A phenylalanine sitting second from the N-terminus was the most distinctive residue of this site: an aromatic side chain in a loop, open to being surrounded by a partner. The protein that carried it was a PIN domain-containing protein from Candidatus Woesearchaeota, and PIN domains are widely known as a family of nucleases. The rest of the site combined the N-terminal loop, with its methionines and an arginine, with a nearby strand region bearing an isoleucine and a second phenylalanine. The structures and binding effects described here were all calculated, not measured, and would need experiments to confirm them.

Target sequence: MFSTERMHMADTNRQIFFIDTNILVYAYNKTDTRKQAVAIKLLERCWQKQAAYALSSQNLAEFFNVSIYKIRESLSIDEAEKIIKDICTFSHWSIFNYDHETVQHAIGLCKSKNTHFWDAVLAATMLETGVLHIYTENVKDFSKFDGITAVNPFE

The binder was a 94-residue helical minibinder.

Starting binder sequence: MLKEEVEKLIEKLPKEVQRKIRRLLRKSSKNNPMNALLWVLGYLYTGSVEGIVNGAANVPMAIDENPKAKELKEKLEKGEITAEEFVEEVKKIL

Backbone model:
Amino acid sequence: MFSTERMHMADTNRQIFFIDTNILVYAYNKTDTRKQAVAIKLLERCWQKQAAYALSSQNLAEFFNVSIYKIRESLSIDEAEKIIKDICTFSHWSIFNYDHETVQHAIGLCKSKNTHFWDAVLAATMLETGVLHIYTENVKDFSKFDGITAVNPFE
Amino acid sequence: MLKEEVEKLIEKLPKEVQRKIRRLLRKSSKNNPMNALLWVLGYLYTGSVEGIVNGAANVPMAIDENPKAKELKEKLEKGEITAEEFVEEVKKIL
């Protein structure tokens, strides 16, 4: 007989983090050798099933755009496509979409917190999912959003 | 079938939880019965709507660390136990 009683797992649990776009960009592009090494090591925890991470479809789209069109020694389209496919199919990557309700939420955040709009869209996505931690270089902007904890993995 | 079994489990949860899980399924790239089951377990682990995603991420790791739970997961994947049986047995040992 099914019971809705809470499970009794260990008191400690590992916090799932969103990964901001530029961490993906550093990991897969040779734009900064030191930050690339740090980003690769961070993401490897997920590939080794030692951590679970979240991304938005926004992060994936931005990653593709930057990696193909904004970097001198760019990835090929086939390379970026394979990276995205691997992320989307892997058990420890959780991918969330944003929609028109997320956009409306983000507009409100942008007005009240005076932040960049696309950061507000990602923050709204985070709030909607309940994943409230993010690895990002942009700690200043993300710390403005109530309930969100931002960590710069390069410091 | 696993899909129907998981739907029956979801229907037994509080209405607010049901709505959240269905929204997560629409917004998640992994809209499949096993992932839906993980959302259910995420709720049962954390006891809150806001904790569903974080809880669901921790359940697989907790299962992998417990040999009995790992055996139950294999039985579920083979269809040897139902989703309800899996949830009830896992709750006893995690």
């Amino acid at each position: 007989m099914f019971s809705t009683e809470r499970m009794h797992m260990a008191d400690t649990n590992r916090q799932i983090f969103f990964i901001d776009t530029n961490i993906l960009v550093y990991a897969y592009n040779k734009t900064d050798t030191r930050k690339q090494a740090v980003a690769i090591k961070l993401l490897e925890r997920c590939w080794q099933k030692q951590a679970a991470y979240a991304l938005s479809s926004q992060n994936l789209a931005e990653f593709f755009n930057v990696s193909i069109y904004k970097i001198r020694e760019s990835l090929s389209i086939d390379e970026a496509e394979k990276i995205i496919k691997d992320i989307c199919t892997f058990s420890h990557w959780s991918i969330f979409n944003y929609d028109h309700e997320t956009v409306q939420h983000a507009i409100g955040l942008c007005k009240s917190k005076n932040t960049h709009f696309w950061d507000a869209v990602l923050a709204a996505t985070m709030l909607e999912t309940g994943v409230l931690h993010i690895y990002t270089e942009n700690v200043k902007d993300f710390s403005k959003f109530d309930g969100i904890t931002a960590v710069n993995p390069f410091e | 079938m696993l899909k129907e079994e998981v739907e029956k489990l979801i229907e037994k949860l509080p209405k607010e939880v049901q709505r959240k899980i269905r929204r997560l399924l629409r917004k998640s790239s992994k809209n499949n019965p096993m992932n839906a089951l993980l959302w259910v377990l995420g709720y049962l682990y954390t006891g809150s709507v806001e904790g569903i995603v974080n809880g669901a991420a921790n359940v697989p790791m907790a299962i992998d660390e417990n040999p009995k739970a790992k055996e139950l997961k294999e039985k579920l994947e083979k269809g040897e136990i139902t989703a309800e049986e899996f949830v009830e047995e896992v709750k006893k040992i995690l």

In the starting model, binder residues Leu9, Lys12, Leu13, Leu44, Glu84, Val87 and Glu88 gathered around target Phe2. Helix 4 of the binder ran along target Asn13 to Ile16, and the segment from Lys27 to Lys30 met the target strand near Ile95 and Phe96. Each mutant below was compared with the parent, meaning the best design at that point.

The first mutant carried Ser28→Asp, in the loop after binder helix 2. Ser28 had rested against target Phe96. Computed binding went down, and the parent was kept. Asp28 came only loosely near Ile95 and Asn97, although binder Arg26 gained a salt bridge with target Glu101. A likely reason is that a charged side chain suited the aromatic surface of Phe96 poorly.

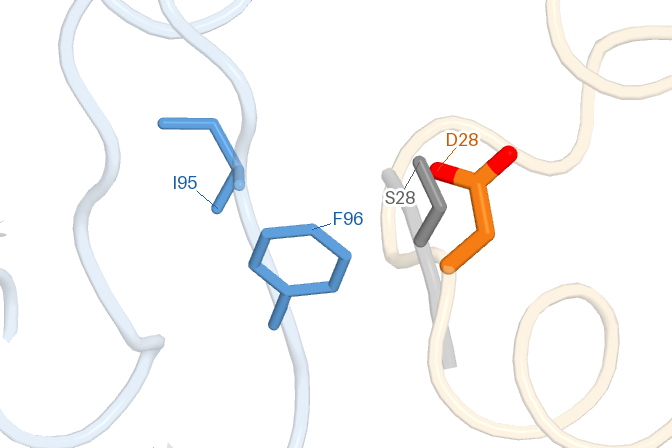
Close-up of Ser28→Asp, with the old side chain in gray, the new one in orange and target residues Ile95 and Phe96 in blue. The close-ups each come from a single predicted structure, whose polar contacts are dashed; the text counts only contacts that most of the models share.

Glu88→Asn changed a residue on binder helix 6. Glu88 had touched target Met1 and Phe2, and its side chain had hydrogen-bonded to the backbone of Ser3. Computed binding was essentially unchanged, so the mutation was not carried forward. Asn88 hydrogen-bonded to the backbone of Met1 instead; one polar contact probably stood in for another.

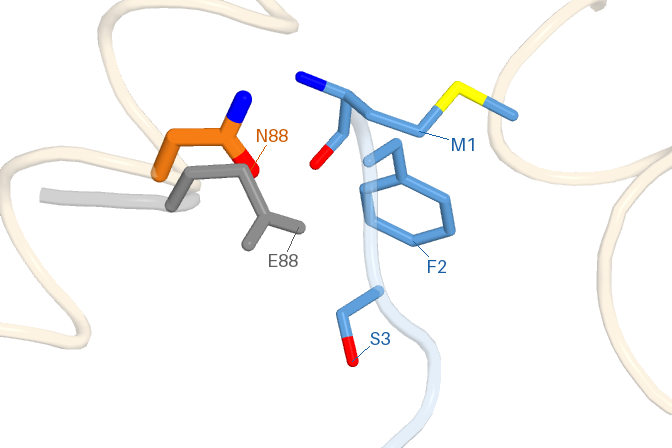
Close-up of Glu88→Asn, with target residues Met1, Phe2 and Ser3.

In the next mutant, Tyr45→Leu altered binder helix 3. The Tyr45 side chain had lain against target Met9 and Asn13, while its backbone hydrogen-bonded to Arg6. The modelled interface deteriorated, and the parent stayed in place. Leu45 kept only a weak contact with Met7, and neighboring Leu44 lost its backbone hydrogen bond to that same residue. The smaller, non-aromatic side chain probably could not replace the surface that tyrosine had covered.

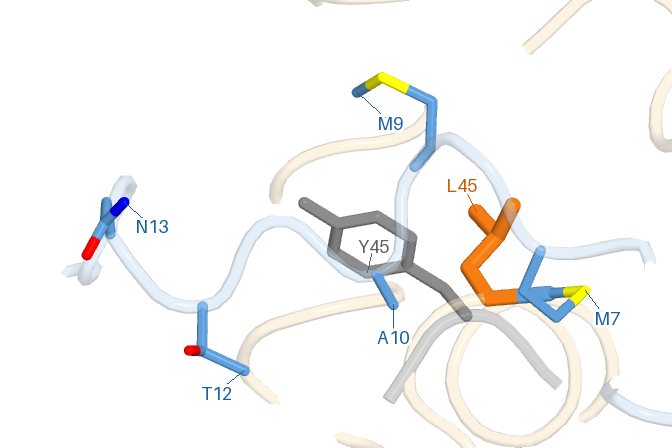
Close-up of Tyr45→Leu, with target residues Met7, Met9, Ala10, Thr12 and Asn13.

A triple mutant combined Asn54→Phe on helix 4 with Glu84→Val and Lys91→Gln on helix 6. Asn54 had hydrogen-bonded to target Asn13 and the backbone of Ile16; Glu84 had touched Phe2 and bonded to its backbone; Lys91 had bonded to Ser3 and the backbone of Glu5, and lay against Met7. Computed binding fell, and none of the three was retained. Phe54 touched Arg14, while Val84 and Gln91 made no lasting contact with the target. Lost polar contacts may have contributed, but the mutations could not be separated.

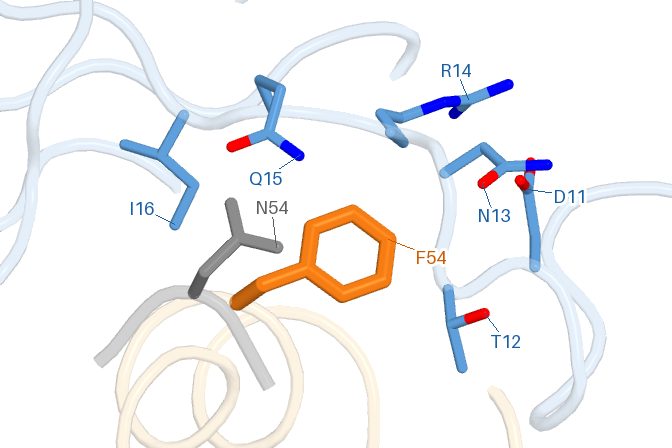
Close-up of Asn54→Phe, with target residues Asp11, Thr12, Asn13, Arg14, Gln15 and Ile16.

Asn58→Asp was a near-isosteric swap on binder helix 4. Asn58 had contacted target Asn13 and Arg14, with a side-chain hydrogen bond to the backbone of Arg14. Computed binding dropped by a large margin, and the parent remained. Asp58 still touched Arg14 but lost that hydrogen bond and the contact with Asn13. The contacts did not fully explain so large a loss, since a negative charge beside an arginine might have been expected to help.

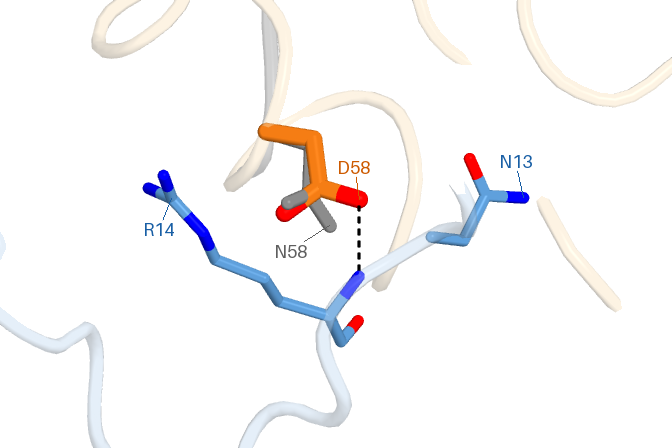
Close-up of Asn58→Asp, with target residues Asn13 and Arg14.

With Leu41→Phe, the mutation fell on helix 3 of the binder, where Leu41 had covered target Met7. The modelled interface became worse, and leucine was kept. Phe41 still met Met7, but binder Tyr45 and Asn58 both lost their contacts with target Asn13. The bulkier ring may have fitted less well in the space leucine had filled.

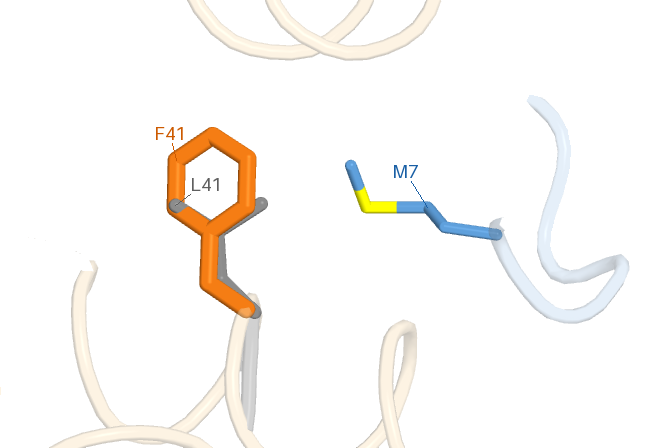
Close-up of Leu41→Phe, with target residue Met7.

Another triple mutant joined Lys27→Gln on helix 2, Glu88→Lys on helix 6 and Leu94→Arg at the C-terminus. Lys27 had formed salt bridges with target Asp99 and Glu128, a hydrogen bond to Thr102 and backbone bonds to Asn97. Glu88 had bridged Met1, Phe2 and Ser3, and Leu94 had touched Met7 and Met9. Computed binding declined, and the parent was unchanged. Gln27 kept only the backbone bonds, Lys88 lost lasting contact, and Arg94 moved to His8. Losing the positive charge opposite two acids was one plausible cost, but the result belonged to the set.

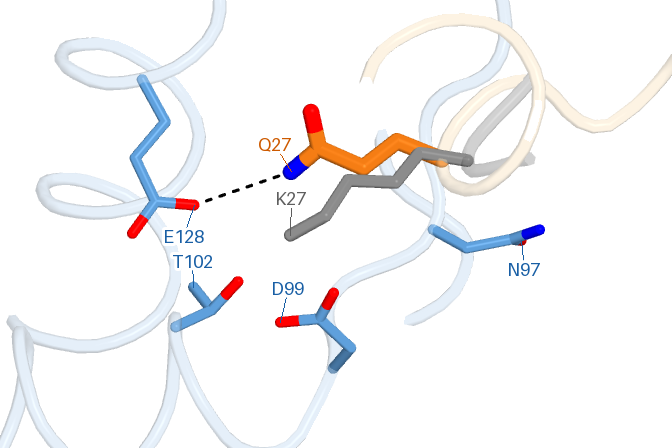
Close-up of Lys27→Gln, with target residues Asn97, Asp99, Thr102 and Glu128.

Leu41→Glu returned to the position facing target Met7, this time with an acidic side chain in place of leucine. Computed binding went down sharply, and Leu41 stayed. Glu41 made no lasting contact, and Tyr45 lost its backbone hydrogen bond to Arg6. A charged group was probably a poor partner for the largely nonpolar Met7.

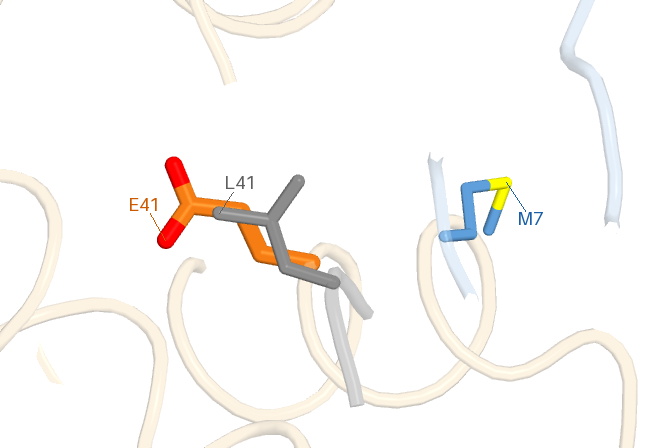
Close-up of Leu41→Glu, with target residue Met7.

Asn58→Met tested a longer, uncharged side chain where asparagine had contacted target Asn13 and Arg14. Computed binding held level, and asparagine was kept. Met58 touched Arg14 and Gln15, even though the hydrogen bond to the Arg14 backbone was gone. That bond was therefore probably not decisive by itself, which left the negative charge as a suspect in the aspartate mutant.

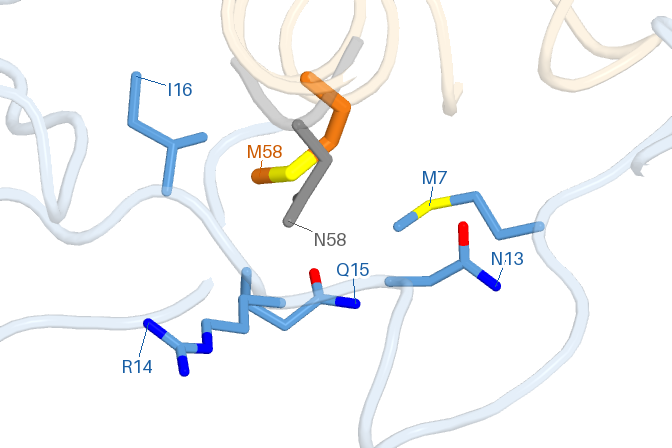
Close-up of Asn58→Met, with target residues Met7, Asn13, Arg14, Gln15 and Ile16.

Pro60→Leu changed a binder helix 4 residue that had made no lasting contact with the target. Computed binding went up by a large margin, and this mutant became the new parent, carrying Leu60 into the trials that followed. Leu60 reached target Ser91 and His92; nearby, Met61 touched Ala52 and Asp64 gained a hydrogen bond to His92. The likely benefit was a larger nonpolar side chain covering target surface that had been left unused.

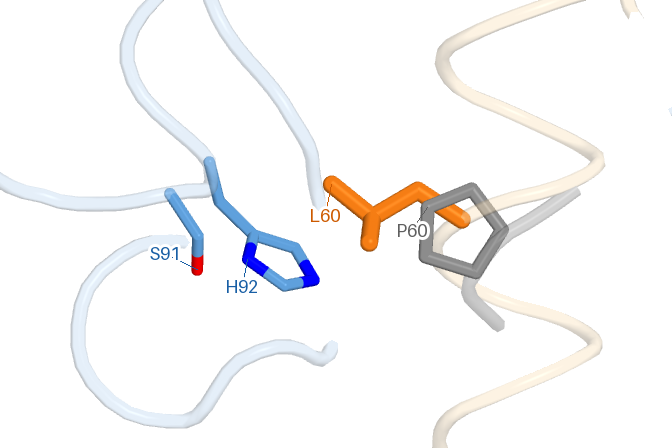
Close-up of Pro60→Leu, with target residues Ser91 and His92.

On this parent, Lys12→Pro, Ala57→Pro and Glu84→Asn were combined, on helices 1, 4 and 6. Lys12 had lain along target Phe2, Ala57 had touched Ile16, and Glu84 had contacted Met1 and Phe2 while bonding to the Phe2 backbone. The modelled interface deteriorated severely, and the parent was kept. The binder shifted on the target; Pro57 still reached Ile16 and Ala52, but Pro12 and Asn84 lost lasting contact. Proline tends to disrupt helices, a likely contributor, though the three mutations were never separated.

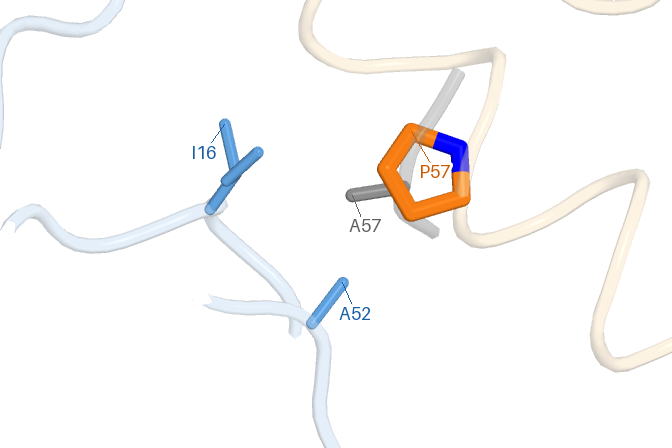
Close-up of Ala57→Pro, with target residues Ile16 and Ala52.

The following mutant brought together Leu9→Ala on helix 1, Thr46→Ser on helix 3 and Lys91→Arg on helix 6. Leu9 had rested on target Phe2, Thr46 had come only loosely near Arg6, and Lys91 had bonded to the backbones of Ser3 and Glu5 beside Met7. Computed binding stayed about the same, and the parent was retained. Ala9 still touched Phe2, and Arg91 kept both hydrogen bonds, probably because it preserved the positive charge and polar reach of lysine.

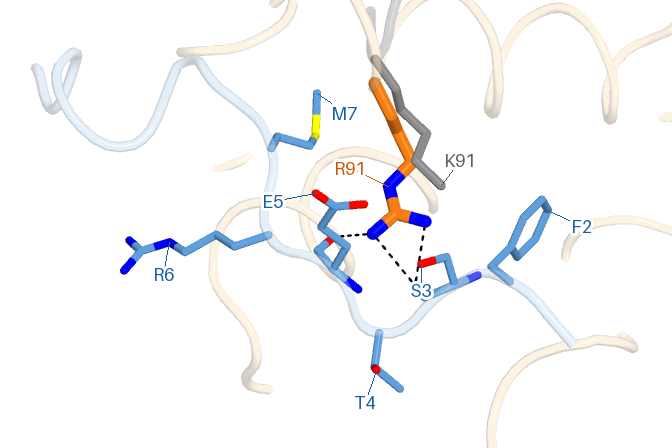
Close-up of Lys91→Arg, with target residues Phe2, Ser3, Thr4, Glu5, Arg6 and Met7.

Arg23→Ala and Lys27→Ile on helix 2 were joined by Gly47→Met in a loop. Arg23 had formed salt bridges with target Glu101 and Glu128; Lys27 had paired with Asp99 and Glu128; Gly47 had sat near Arg6. Computed binding did not clearly move, and none of these mutations was adopted. Ala23 lost its contacts, Ile27 touched Phe96 while keeping the backbone bonds to Asn97, and Met47 covered Arg6. New nonpolar contacts may have offset the lost ion pairs.

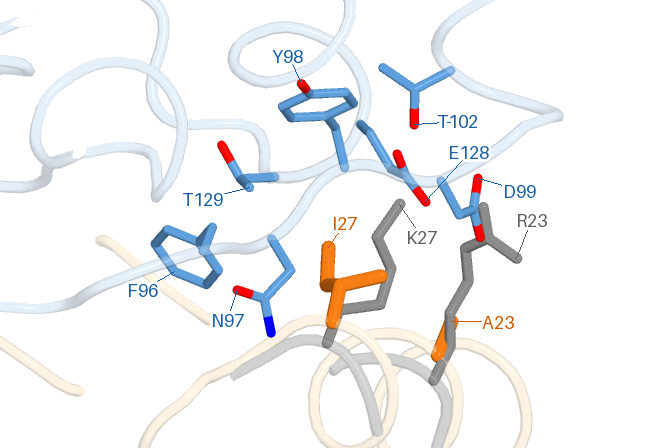
Close-up of Lys27→Ile and Arg23→Ala, with target residues Phe96, Asn97, Tyr98, Asp99, Thr102, Glu128 and Thr129.

Asn54→Gln lengthened a helix 4 side chain that had touched target Ile16 and hydrogen-bonded to its backbone. Computed binding was nearly identical to that of the parent, which was kept. Gln54 retained the bond to Ile16 and added others to Gln15 and the Arg14 backbone, but Asn58 lost its contact with Arg14. Gains and losses possibly balanced.

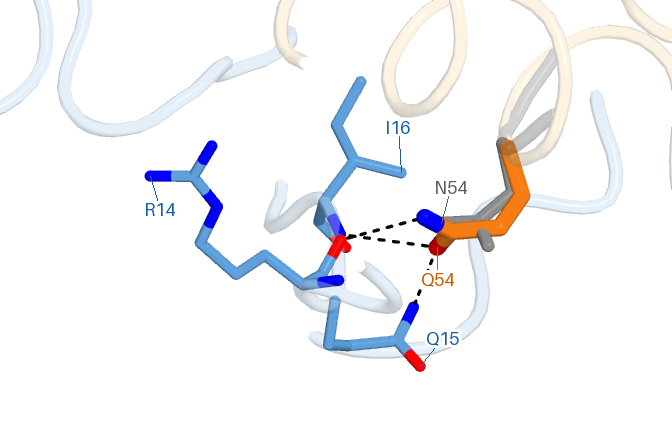
Close-up of Asn54→Gln, with target residues Arg14, Gln15 and Ile16.

Asn54→Gln then reappeared alongside Ser29→Ala in the loop after helix 2 and Met61→Leu on helix 4. Ser29 had met target Ile95 through both its side chain and its backbone, and Met61 had touched Arg14, Ala51 and Ala52. The modelled interface improved plainly, and all three mutations passed into the new parent with Leu60. Ala29 kept both contacts with Ile95, Leu61 covered Arg14, Gln50 and Ala51, and Asp64 reached Lys49. Since Gln54 alone had made no clear difference, the gain probably needed one or both of the others, or the combination.

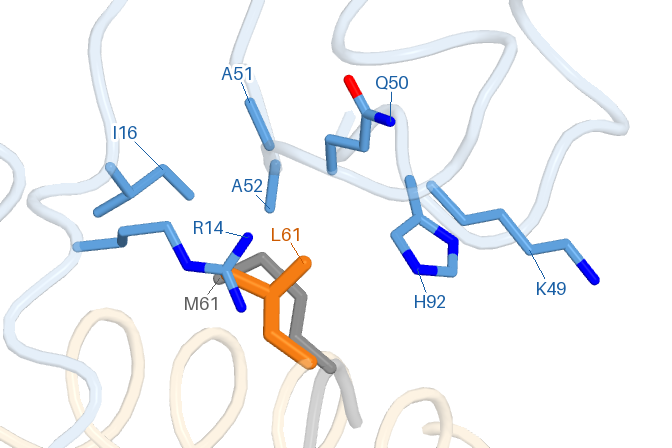
Close-up of Met61→Leu, with target residues Arg14, Ile16, Lys49, Gln50, Ala51, Ala52 and His92.

Leu41→Lys, Gln54→Lys and Glu84→Arg placed three positive charges on helices 3, 4 and 6. Leu41 had covered target Met7, Gln54 had bonded to Gln15 and the backbones of Arg14 and Ile16, and Glu84 had contacted Phe2 and its backbone. Computed binding decreased, and the parent was kept. Lys41 and Arg84 lost lasting contact, while Lys54 turned to Asn13. Placing a positive charge near Arg14 may have been unfavorable, but no single mutation could be blamed.

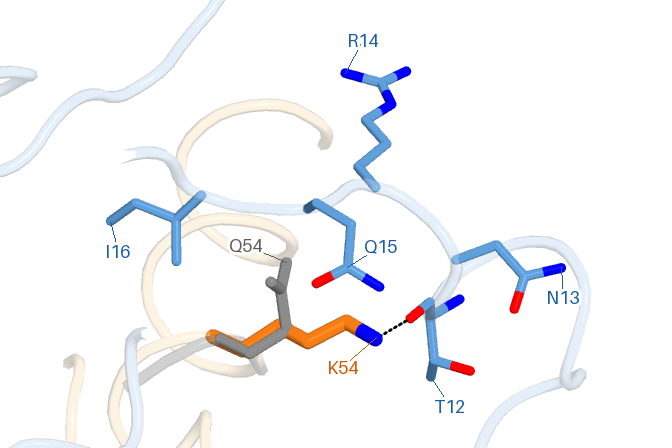
Close-up of Gln54→Lys, with target residues Thr12, Asn13, Arg14, Gln15 and Ile16.

Glu5→Gln on helix 1, Lys15→Glu on helix 2 and Lys91→Met on helix 6 formed the next set. Glu5 and Lys15 had made no lasting target contacts, whereas Lys91 had bonded to the Ser3 backbone and touched Met7. Computed binding remained about level, and the parent did not change. Met91 lost those contacts, and Leu9, Lys12 and Leu44 lost theirs with Phe2. The contacts alone did not explain why so little changed.

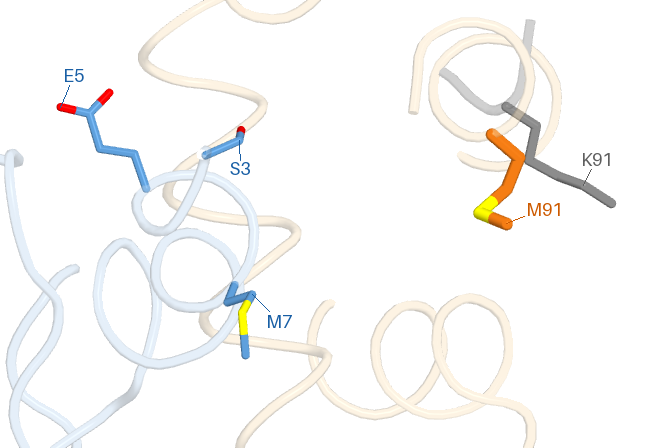
Close-up of Lys91→Met, with target residues Ser3, Glu5 and Met7.

Lys20→Gln altered a helix 2 side chain that had hydrogen-bonded to the backbone of target Glu128. Computed binding showed no clear change, and lysine was retained. Gln20 made the same hydrogen bond, so the positive charge was probably not essential there.

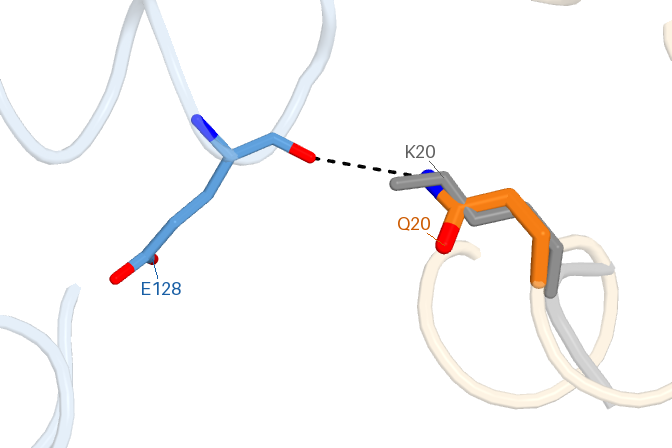
Close-up of Lys20→Gln, with target residue Glu128.

The best design overall was therefore the parent carrying Ser29→Ala, Asn54→Gln, Pro60→Leu and Met61→Leu. Its predicted binding was far better than that of the starting design.

Best binder sequence: MLKEEVEKLIEKLPKEVQRKIRRLLRKSAKNNPMNALLWVLGYLYTGSVEGIVQGAANVLLAIDENPKAKELKEKLEKGEITAEEFVEEVKKIL

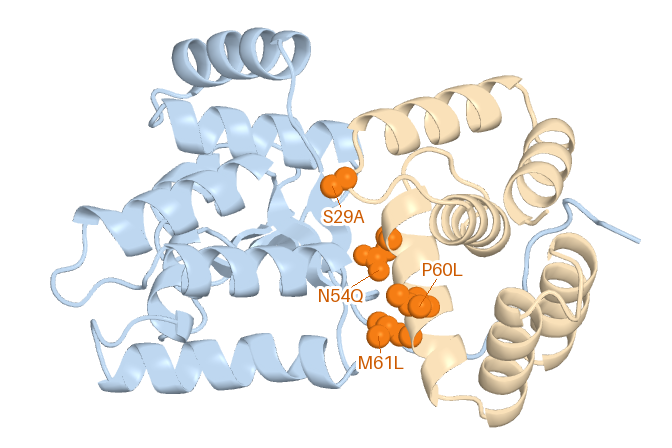
The whole complex, with the target in pale blue, the binder in pale orange and the side chains that differ from the starting design as orange spheres.

Taken together, the predictions favored a binder that surrounded target Phe2 and Met7 with mostly nonpolar side chains and extended helix 4 contacts toward His92. Position 41 gave the most consistent lesson: leucine suited Met7, phenylalanine was worse and glutamate much worse, while lysine appeared only in a weaker combination. Tyrosine at position 45 was favored over leucine beside Met9 and Asn13.

On helix 4, a nonpolar residue at position 60 was the clearest gain, with leucine reaching Ser91 and His92 where proline had not. Leucine at position 61 was compatible with the best design, but its own contribution was not isolated. Position 54 accepted asparagine or glutamine, both able to hydrogen-bond near Ile16; phenylalanine and lysine appeared only in weaker combinations. Position 58 tolerated asparagine or methionine, but aspartate was strongly disfavored.

Near Phe96, serine at position 28 was preferred to aspartate. Around Phe2, glutamate at position 84 kept a polar contact that its replacements lost, although they were always tested in groups. Positions 20, 88 and 91 looked more forgiving: glutamine at 20 and asparagine at 88 were tolerated alone, as were arginine and methionine at 91 within sets. The salt bridges of Lys27 also seemed replaceable in one combination, so their value remained unsettled. The predictions advised against placing charge opposite Met7 or Phe96, and suggested caution with new prolines in the helices that form the interface.